# Substitutions in a nanobody against PqqD

The target was coenzyme PQQ synthesis protein D (PqqD) from Salinibacter.

Target sequence: METTMIDESSVVVAADHQTSTEVDGESVILDLEEGVYYGLNPMGARIWSKIQEPTAVEEITGAITAEYDVSAERCREDVLSLLRDLKENELIEIAE

Starting nanobody, numbered sequentially: EVQLVESGGGLVQAGGSLRLSCVASGITDEYPTLAWYRQPPGNERDWVATIRKLITGYADSVKGRFTVSRDNAKNTLYLQMNSLEPEDTATYYCWDYEHDIWGQGTLVTVSS

Modelled complex:
């Protein structure tokens, strides 16, 4: 398990061993190595769309806060939670 | 303390559908990580699906046939099972990832 914490200064990007598509504002990710698939709800899909290129977490948070009627604090928590879940499942990489 | 109680199992014909429920109590998290596992007769317990706050995951064997969802107002996790096959016959368990707590299970039998 990777022990590196993801924070707002982290830069993240989707891993190469997956493919994804969007249906009705939700995303489906297929892990090409394990065969497991994942569903992302609309907010998760928006976050996922932002990291197909290396992107700083603070940029993701800024974009989501501008789009949704939630506090910046709630948005930051949701973004970090999802990114950590994705990292645990090896769907993203951390760039420094 | 976290307690999980599954229900909704039963006998169903191949091609049929069932919806399982898992009522959770004692959970203080708003969006707990919960999962469905199943144990076919005489076999080990296999992962089926996991639900987290923004993401769900499914085993390849149930791809496109099963859907996990939750109703936070009722503290209930659901597993919608469609296009059931005899190979889906198993005892289905709900699991709380953080507390490592299991329910007692609910039996699903799919006859051909």
């Amino acid at each position: 398990m990777e022990t590196t914490m993801i924070d707002e200064s982290s830069v993240v990007v989707a891993a190469d061993h997956q493919t994804s598509t969007e249906v009705d504002g939700e995303s489906v990710i297929l892990d090409l190595e394990e065969g497991v698939y994942y569903g992302l709800n609309p907010m998760g899909a928006r976050i996922w769309s932002k990291i197909q290129e290396p992107t700083a977490v603070e940029e993701i948070t800024g974009a989501i806060t501008a789009e949704y009627d939630v506090s910046a604090e709630r948005c930051r928590e949701d973004v970090l939670s999802l990114l950590r879940d994705l990292k645990e499942n090896e769907l993203i990489e951390i760039a420094e | 303390e976290v307690q999980l109680v599954e229900s909704g199992g039963g006998l169903v014909q191949a091609g049929g559908s069932l919806r399982l429920s898992c009522v959770a109590s004692g959970i203080t998290d708003e969006y707990p990580t919960l999962a469905w596992y199943r144990q076919p007769p005489g076999n080990e317990r296999d992962w089926v699906a996991t639900i987290r706050k923004l993401i769900t995951g499914y085993a390849d064997s149930v791809k496109g046939r099963f859907t996990v969802s939750r109703d936070n107002a009722k503290n209930t996790l659901y597993l919608q099972m469609n296009s059931l096959e005899p190979e889906d016959t198993a005892t289905y368990y709900c699991w709380d990832y953080e507390h490592d707590i299991w329910g007692q299970g609910t039996l699903v039998t799919v006859s051909s």

All structures and outcomes here were computed, and none was measured.

## Design 1: Arg52→Glu/Lys53→Glu

In the binder's CDR2, Arg52 formed salt bridges with target Asp85 and Glu88, and Lys53 with target Asp78. The model judged the variant far less likely to bind and could not place it reliably. Two added carboxylates were probably repelled by these acidic helix residues.

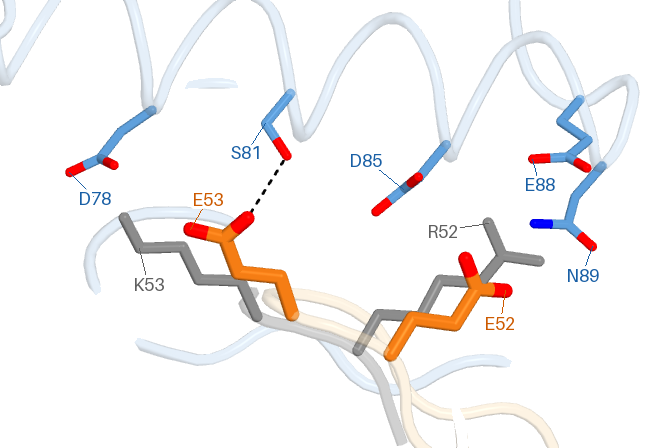
Arg52→Glu/Lys53→Glu near Asp78, Asp85 and Glu88, with old side chains gray, new ones orange and target residues blue. Dashes in these pictures mark polar contacts in a single prediction; only those that persist from model to model count as bonds in the text.

## Design 2: Leu54→Met/Tyr97→Val

Leu54 packed against target Gly44, Asp78 and Leu82 and shared a backbone hydrogen bond with Asn41; Tyr97, in CDR3, grazed target Glu88. Predicted binding became far more likely, and both substitutions were kept. Met54 retained leucine's contacts and added packing on Asn41 and Met43, while Val97 had no lasting contact. Methionine's reach may have helped, but neither change was isolated.

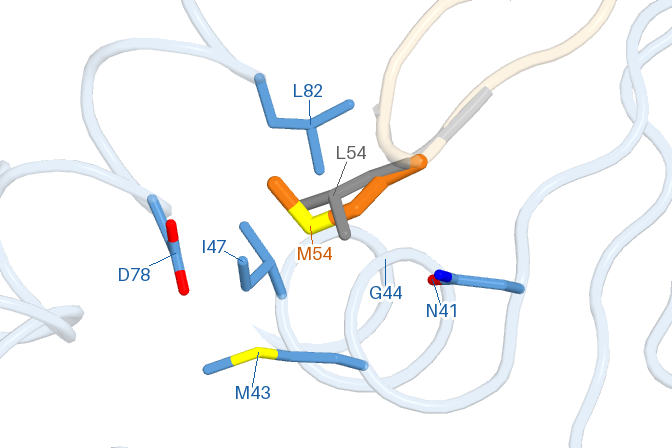
Leu54→Met among target Asn41, Met43, Gly44 and Leu82.

## Design 3: Arg52→Glu/Met54→Phe

Arg52 paired with target Asp85 and Glu88, and Met54 lay between Met43 and Leu82. Against the best design so far, this one was much less likely to bind, by the model. Its placement was uncertain; charge repulsion, crowding by the rigid ring, or both could explain the loss.

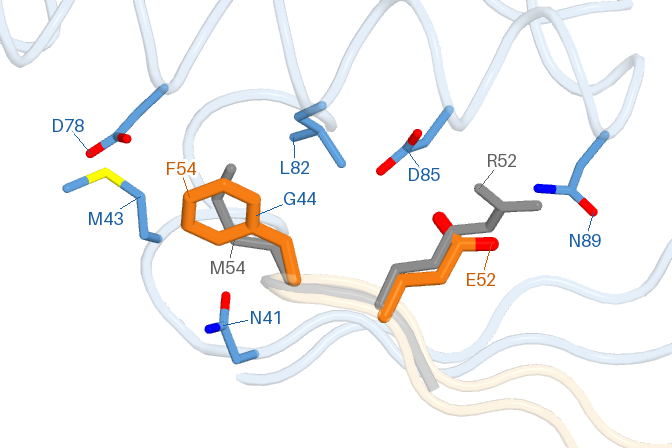
Arg52→Glu/Met54→Phe near target Met43, Leu82 and Asp85.

## Design 4: Lys53→Tyr/Tyr58→Leu

Lys53 bridged to target Asp78, close to positively charged Arg74. Tyr58 packed on target Tyr37, with a hydrogen bond between their backbones. The modelled chance of binding fell sharply. No dependable pose emerged, perhaps because a charge pair and an aromatic contact were removed together.

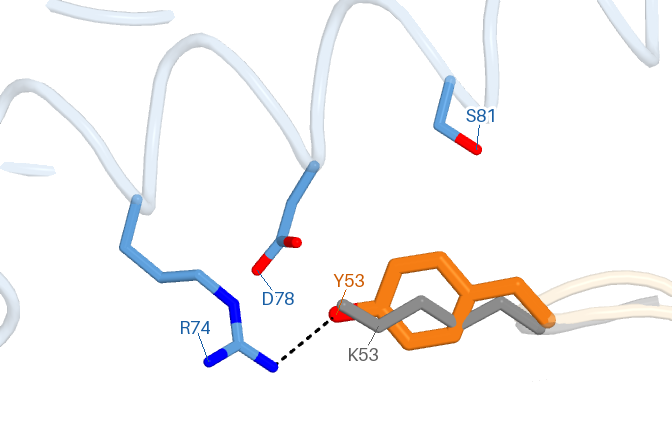
Lys53→Tyr beside target Arg74 and Asp78.

## Design 5: Ile55→Leu/Tyr58→Pro

Ile55 rested on target Tyr38, Leu40 and Leu82, while Tyr58 paired with the Tyr37 backbone. This design was predicted to be far less likely to bind, with no settled position on the target. Proline, which lacks an amide hydrogen and disrupts strand pairing, was the likelier culprit.

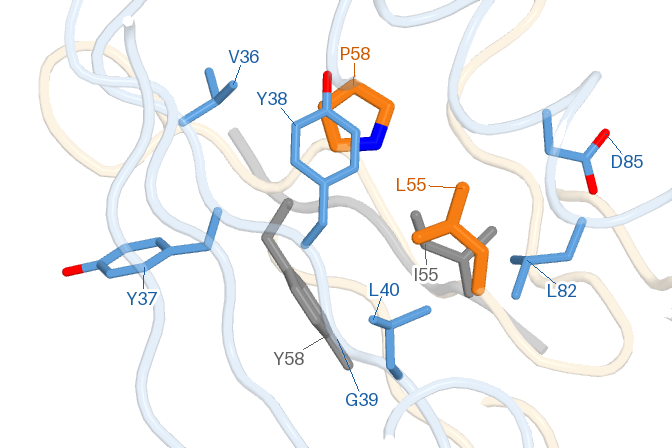
Ile55→Leu/Tyr58→Pro along target Tyr37, Tyr38 and Leu40.

## Design 6: Arg52→Tyr/Thr56→Val

Arg52 engaged target Asp85 and Glu88, and Thr56 made a backbone hydrogen bond with target Gly39. Binding became much less likely in the model, which found no trustworthy arrangement. Tyrosine may have fitted poorly, or threonine's hydroxyl may have mattered.

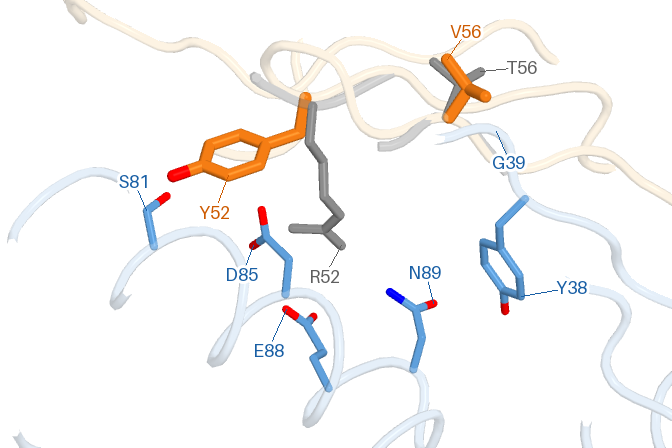
Arg52→Tyr/Thr56→Val, overlaid on the earlier design's pose, near target Gly39, Asp85 and Glu88.

## Design 7: Gly57→Ser

Gly57 only brushed target Tyr37 and Tyr38. With serine the nanobody was more likely to bind, by the model, and became the best design so far. Ser57 packed on Tyr38, and binder Thr56 gained a hydrogen bond to the Gly39 backbone. A small side chain plausibly filled a gap and steadied the strand.

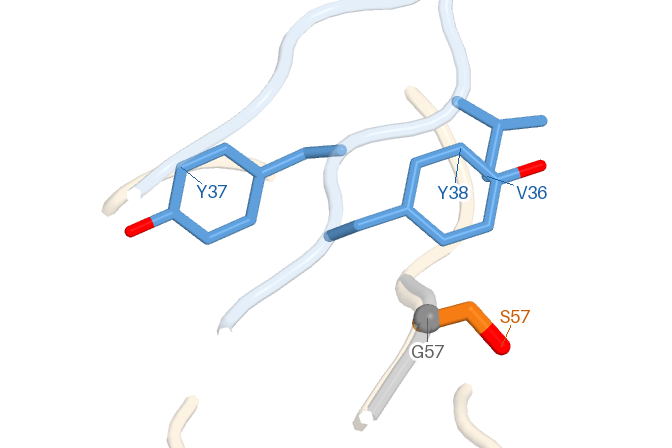
Gly57→Ser beside target Tyr37 and Tyr38.

## Design 8: Ile55→Met/Val97→Arg

Ile55 touched target Tyr38, Leu40, Leu82 and Asp85; Val97 had no steady partner. The predicted likelihood of binding rose, and both substitutions were carried forward. Met55 kept those contacts except Leu82, and Arg97 formed a salt bridge with target Glu88. Either methionine's flexibility or the new charge pair could have contributed.

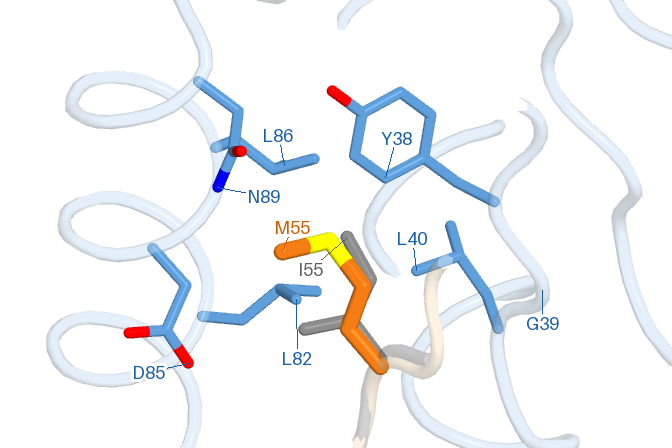
Ile55→Met near target Tyr38, Leu40, Leu82 and Asp85.

## Design 9: Ser57→Ala

Ser57 lay against target Tyr38. The model found alanine about as likely to bind, so serine stayed. Ala57 packed on the same ring, suggesting that a small side chain mattered more than the hydroxyl.

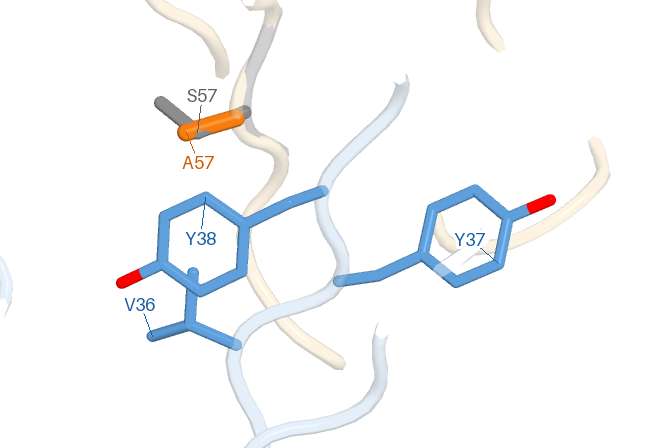
Ser57→Ala beside target Tyr38.

## Design 10: Arg52→Asn/Lys53→Gln

Arg52 and Lys53 formed salt bridges with target Asp85, Glu88 and Asp78. The neutral pair was less likely to bind, by the model. Asn52 hydrogen-bonded to Asp85 and Gln53 to Asp78, which apparently did not make up for the lost charges.

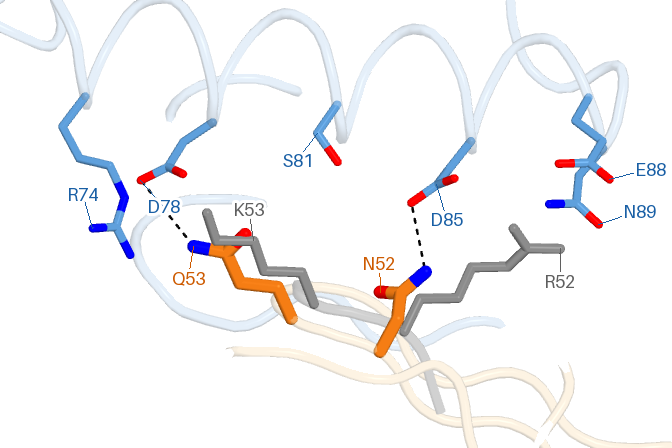
Arg52→Asn/Lys53→Gln facing target Asp78, Asp85 and Glu88.

## Design 11: Arg97→Asn

Arg97 paired with target Glu88. Replacing it left the predicted chance of binding essentially unchanged, and arginine was retained. Asn97 made no stable contact, so the bridge seemed dispensable, which pointed indirectly to Met55 as the source of the gain in design 8.

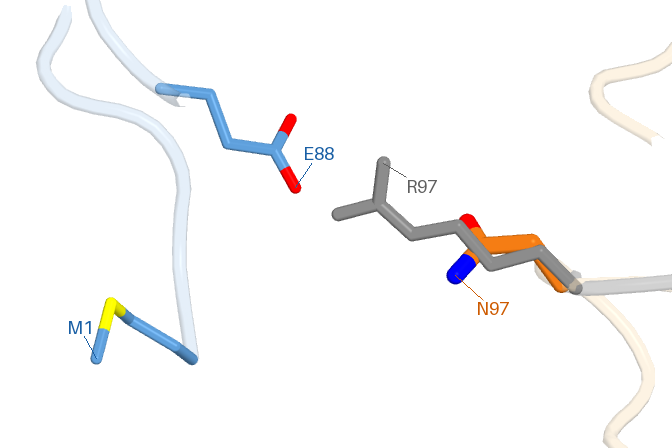
Arg97→Asn near target Glu88.

## Design 12: Met54→Leu/Glu98→Arg

Met54 packed on target Asn41, Met43, Asp78 and Leu82, whereas Glu98 in CDR3 had no steady contact. By the model, binding was about as likely as before, and neither change was kept. Leu54 lost Met43, Arg98 found no partner, and binder Met55 picked up Leu82. That compensation may have made leucine adequate here, and the large gain in design 2 remained unexplained.

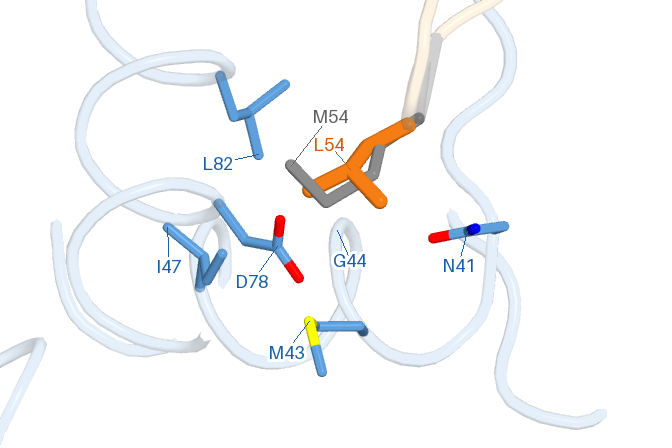
Met54→Leu among target Asn41, Met43, Asp78 and Leu82.

## Design 13: Lys53→Val/Tyr58→Val

Lys53 bridged to target Asp78, and Tyr58 hydrogen-bonded to the Tyr37 backbone. The model rated this design far less likely to bind. Val58 preserved the backbone bond, but Val53 merely skimmed target Asn41 and Ser81. The missing salt bridge was the clearest suspect, though losing the ring may also have counted.

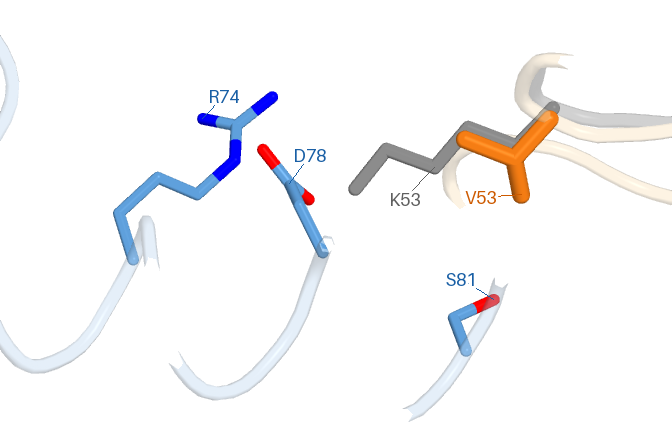
Lys53→Val near target Arg74, Asp78 and Ser81.

## Design 14: Arg52→Pro/Tyr58→Trp

Arg52 contacted target Asp85 and Glu88, and Tyr58 ran alongside target Tyr37. Predicted binding was much less likely, and the pose was unreliable. Proline may have distorted CDR2, or tryptophan may have been too bulky.

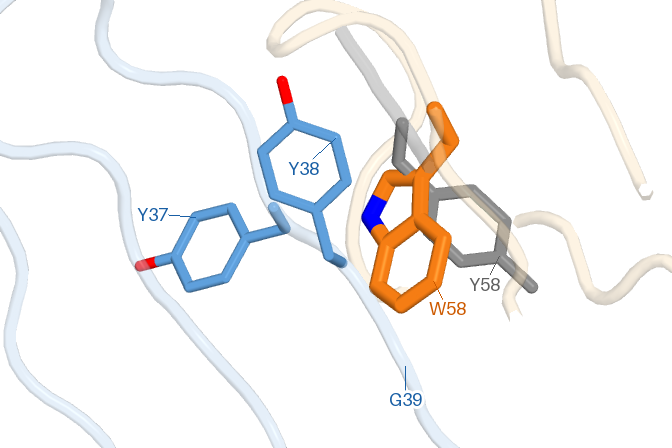
Tyr58→Trp beside target Tyr37, Tyr38 and Gly39.

## Design 15: Arg52→Leu

Besides its salt bridges, Arg52 packed against target Asp85. Leucine proved about equally likely to bind in the model and was not adopted. It kept the packing without the bridges, suggesting that this position needed no positive charge and that Lys53 was the costlier loss in design 10.

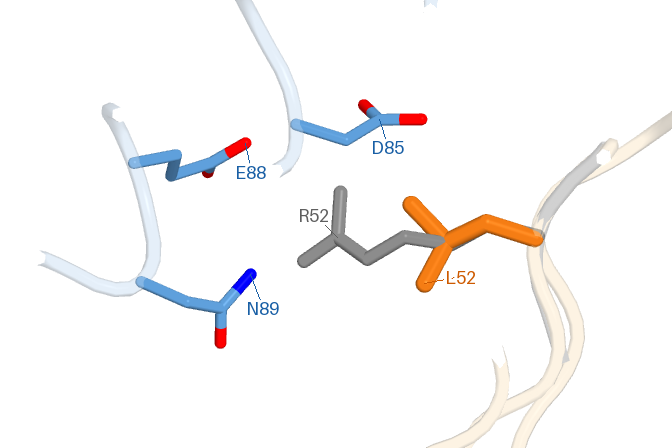
Arg52→Leu near target Asp85 and Glu88.

## Design 16: Thr56→Gln/Ser57→Leu

Thr56 bonded to the backbone of target Gly39, and Ser57 packed on Tyr38. The variant was less likely to bind, by the model. Both contacts survived, so they did not explain the decline; larger side chains may have suited this stretch poorly.

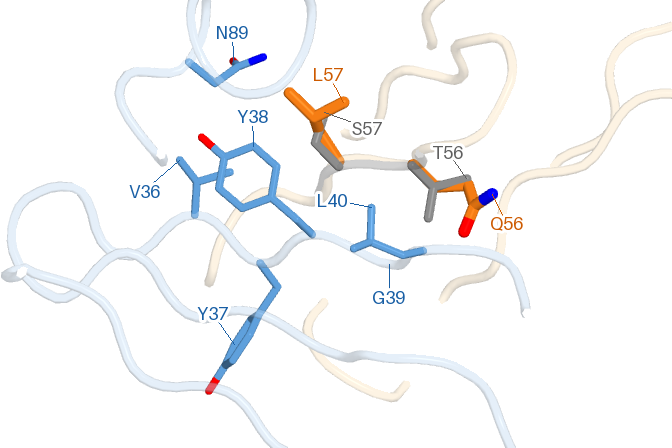
Thr56→Gln/Ser57→Leu along target Tyr38 and Gly39.

## Design 17: Arg52→Thr/Met55→Leu

Arg52 paired with target Asp85 and Glu88, while Met55 touched Tyr38, Leu40 and Asp85. The modelled likelihood of binding dropped. Thr52 packed on and hydrogen-bonded to Asp85, and Leu55 added target Leu86 to methionine's contacts. Threonine's shortness or leucine's branching may have worsened the fit, but the contacts did not settle it.

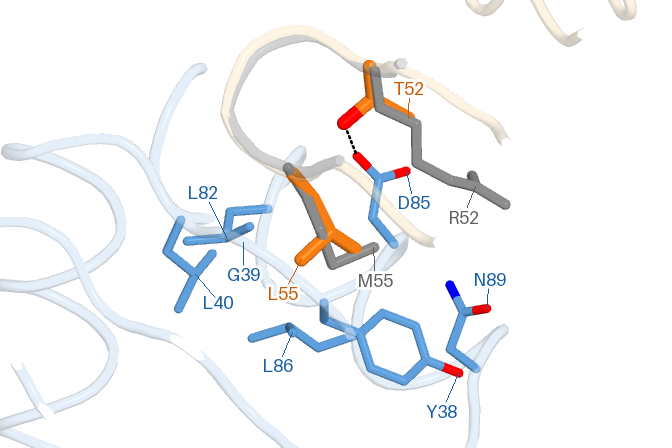
Arg52→Thr/Met55→Leu near target Tyr38, Leu40, Asp85 and Leu86.

## The best design

Design 8 was best overall, carrying Leu54→Met/Ile55→Met/Gly57→Ser/Tyr97→Arg. By the model, it was far more likely to bind than the starting nanobody, and its interface was confidently placed.

Final sequence: EVQLVESGGGLVQAGGSLRLSCVASGITDEYPTLAWYRQPPGNERDWVATIRKMMTSYADSVKGRFTVSRDNAKNTLYLQMNSLEPEDTATYYCWDREHDIWGQGTLVTVSS

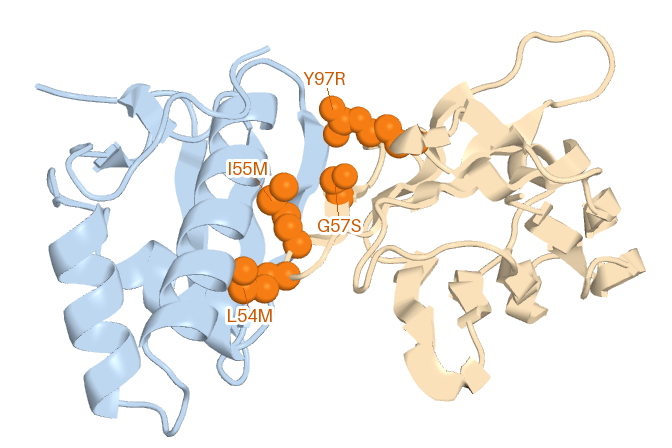
The final complex, with the target pale blue, the binder pale orange and side chains that differ from the start as orange spheres.

## What PqqD wants from a binder

The predictions favored a CDR2 lying along the target's strand, with backbone hydrogen bonds from binder positions 54, 56 and 58 to target Asn41, Gly39 and Tyr37. They favored methionine at 54, reaching target Met43 and Leu82, although leucine was tolerated in one design. Methionine also suited 55, over target Tyr38 and Leu40, and serine or alanine suited 57. Outside CDR2, binder Trp47 and Lys63 packed on target Val36 and Tyr37, and binder Glu30 bridged to target Arg74; none was varied.

On the acidic helix, the predictions favored Lys53 opposite target Asp78, and arginine or leucine at 52 against target Asp85. The bridge from binder Arg97 to target Glu88 appeared optional.

Every design that replaced Lys53, Thr56 or Tyr58 fared worse, as did those with glutamate at 52, proline in CDR2, phenylalanine at 54 or leucine at 55 or 57. The predictions argued for avoiding these changes, though each was tested only alongside another substitution.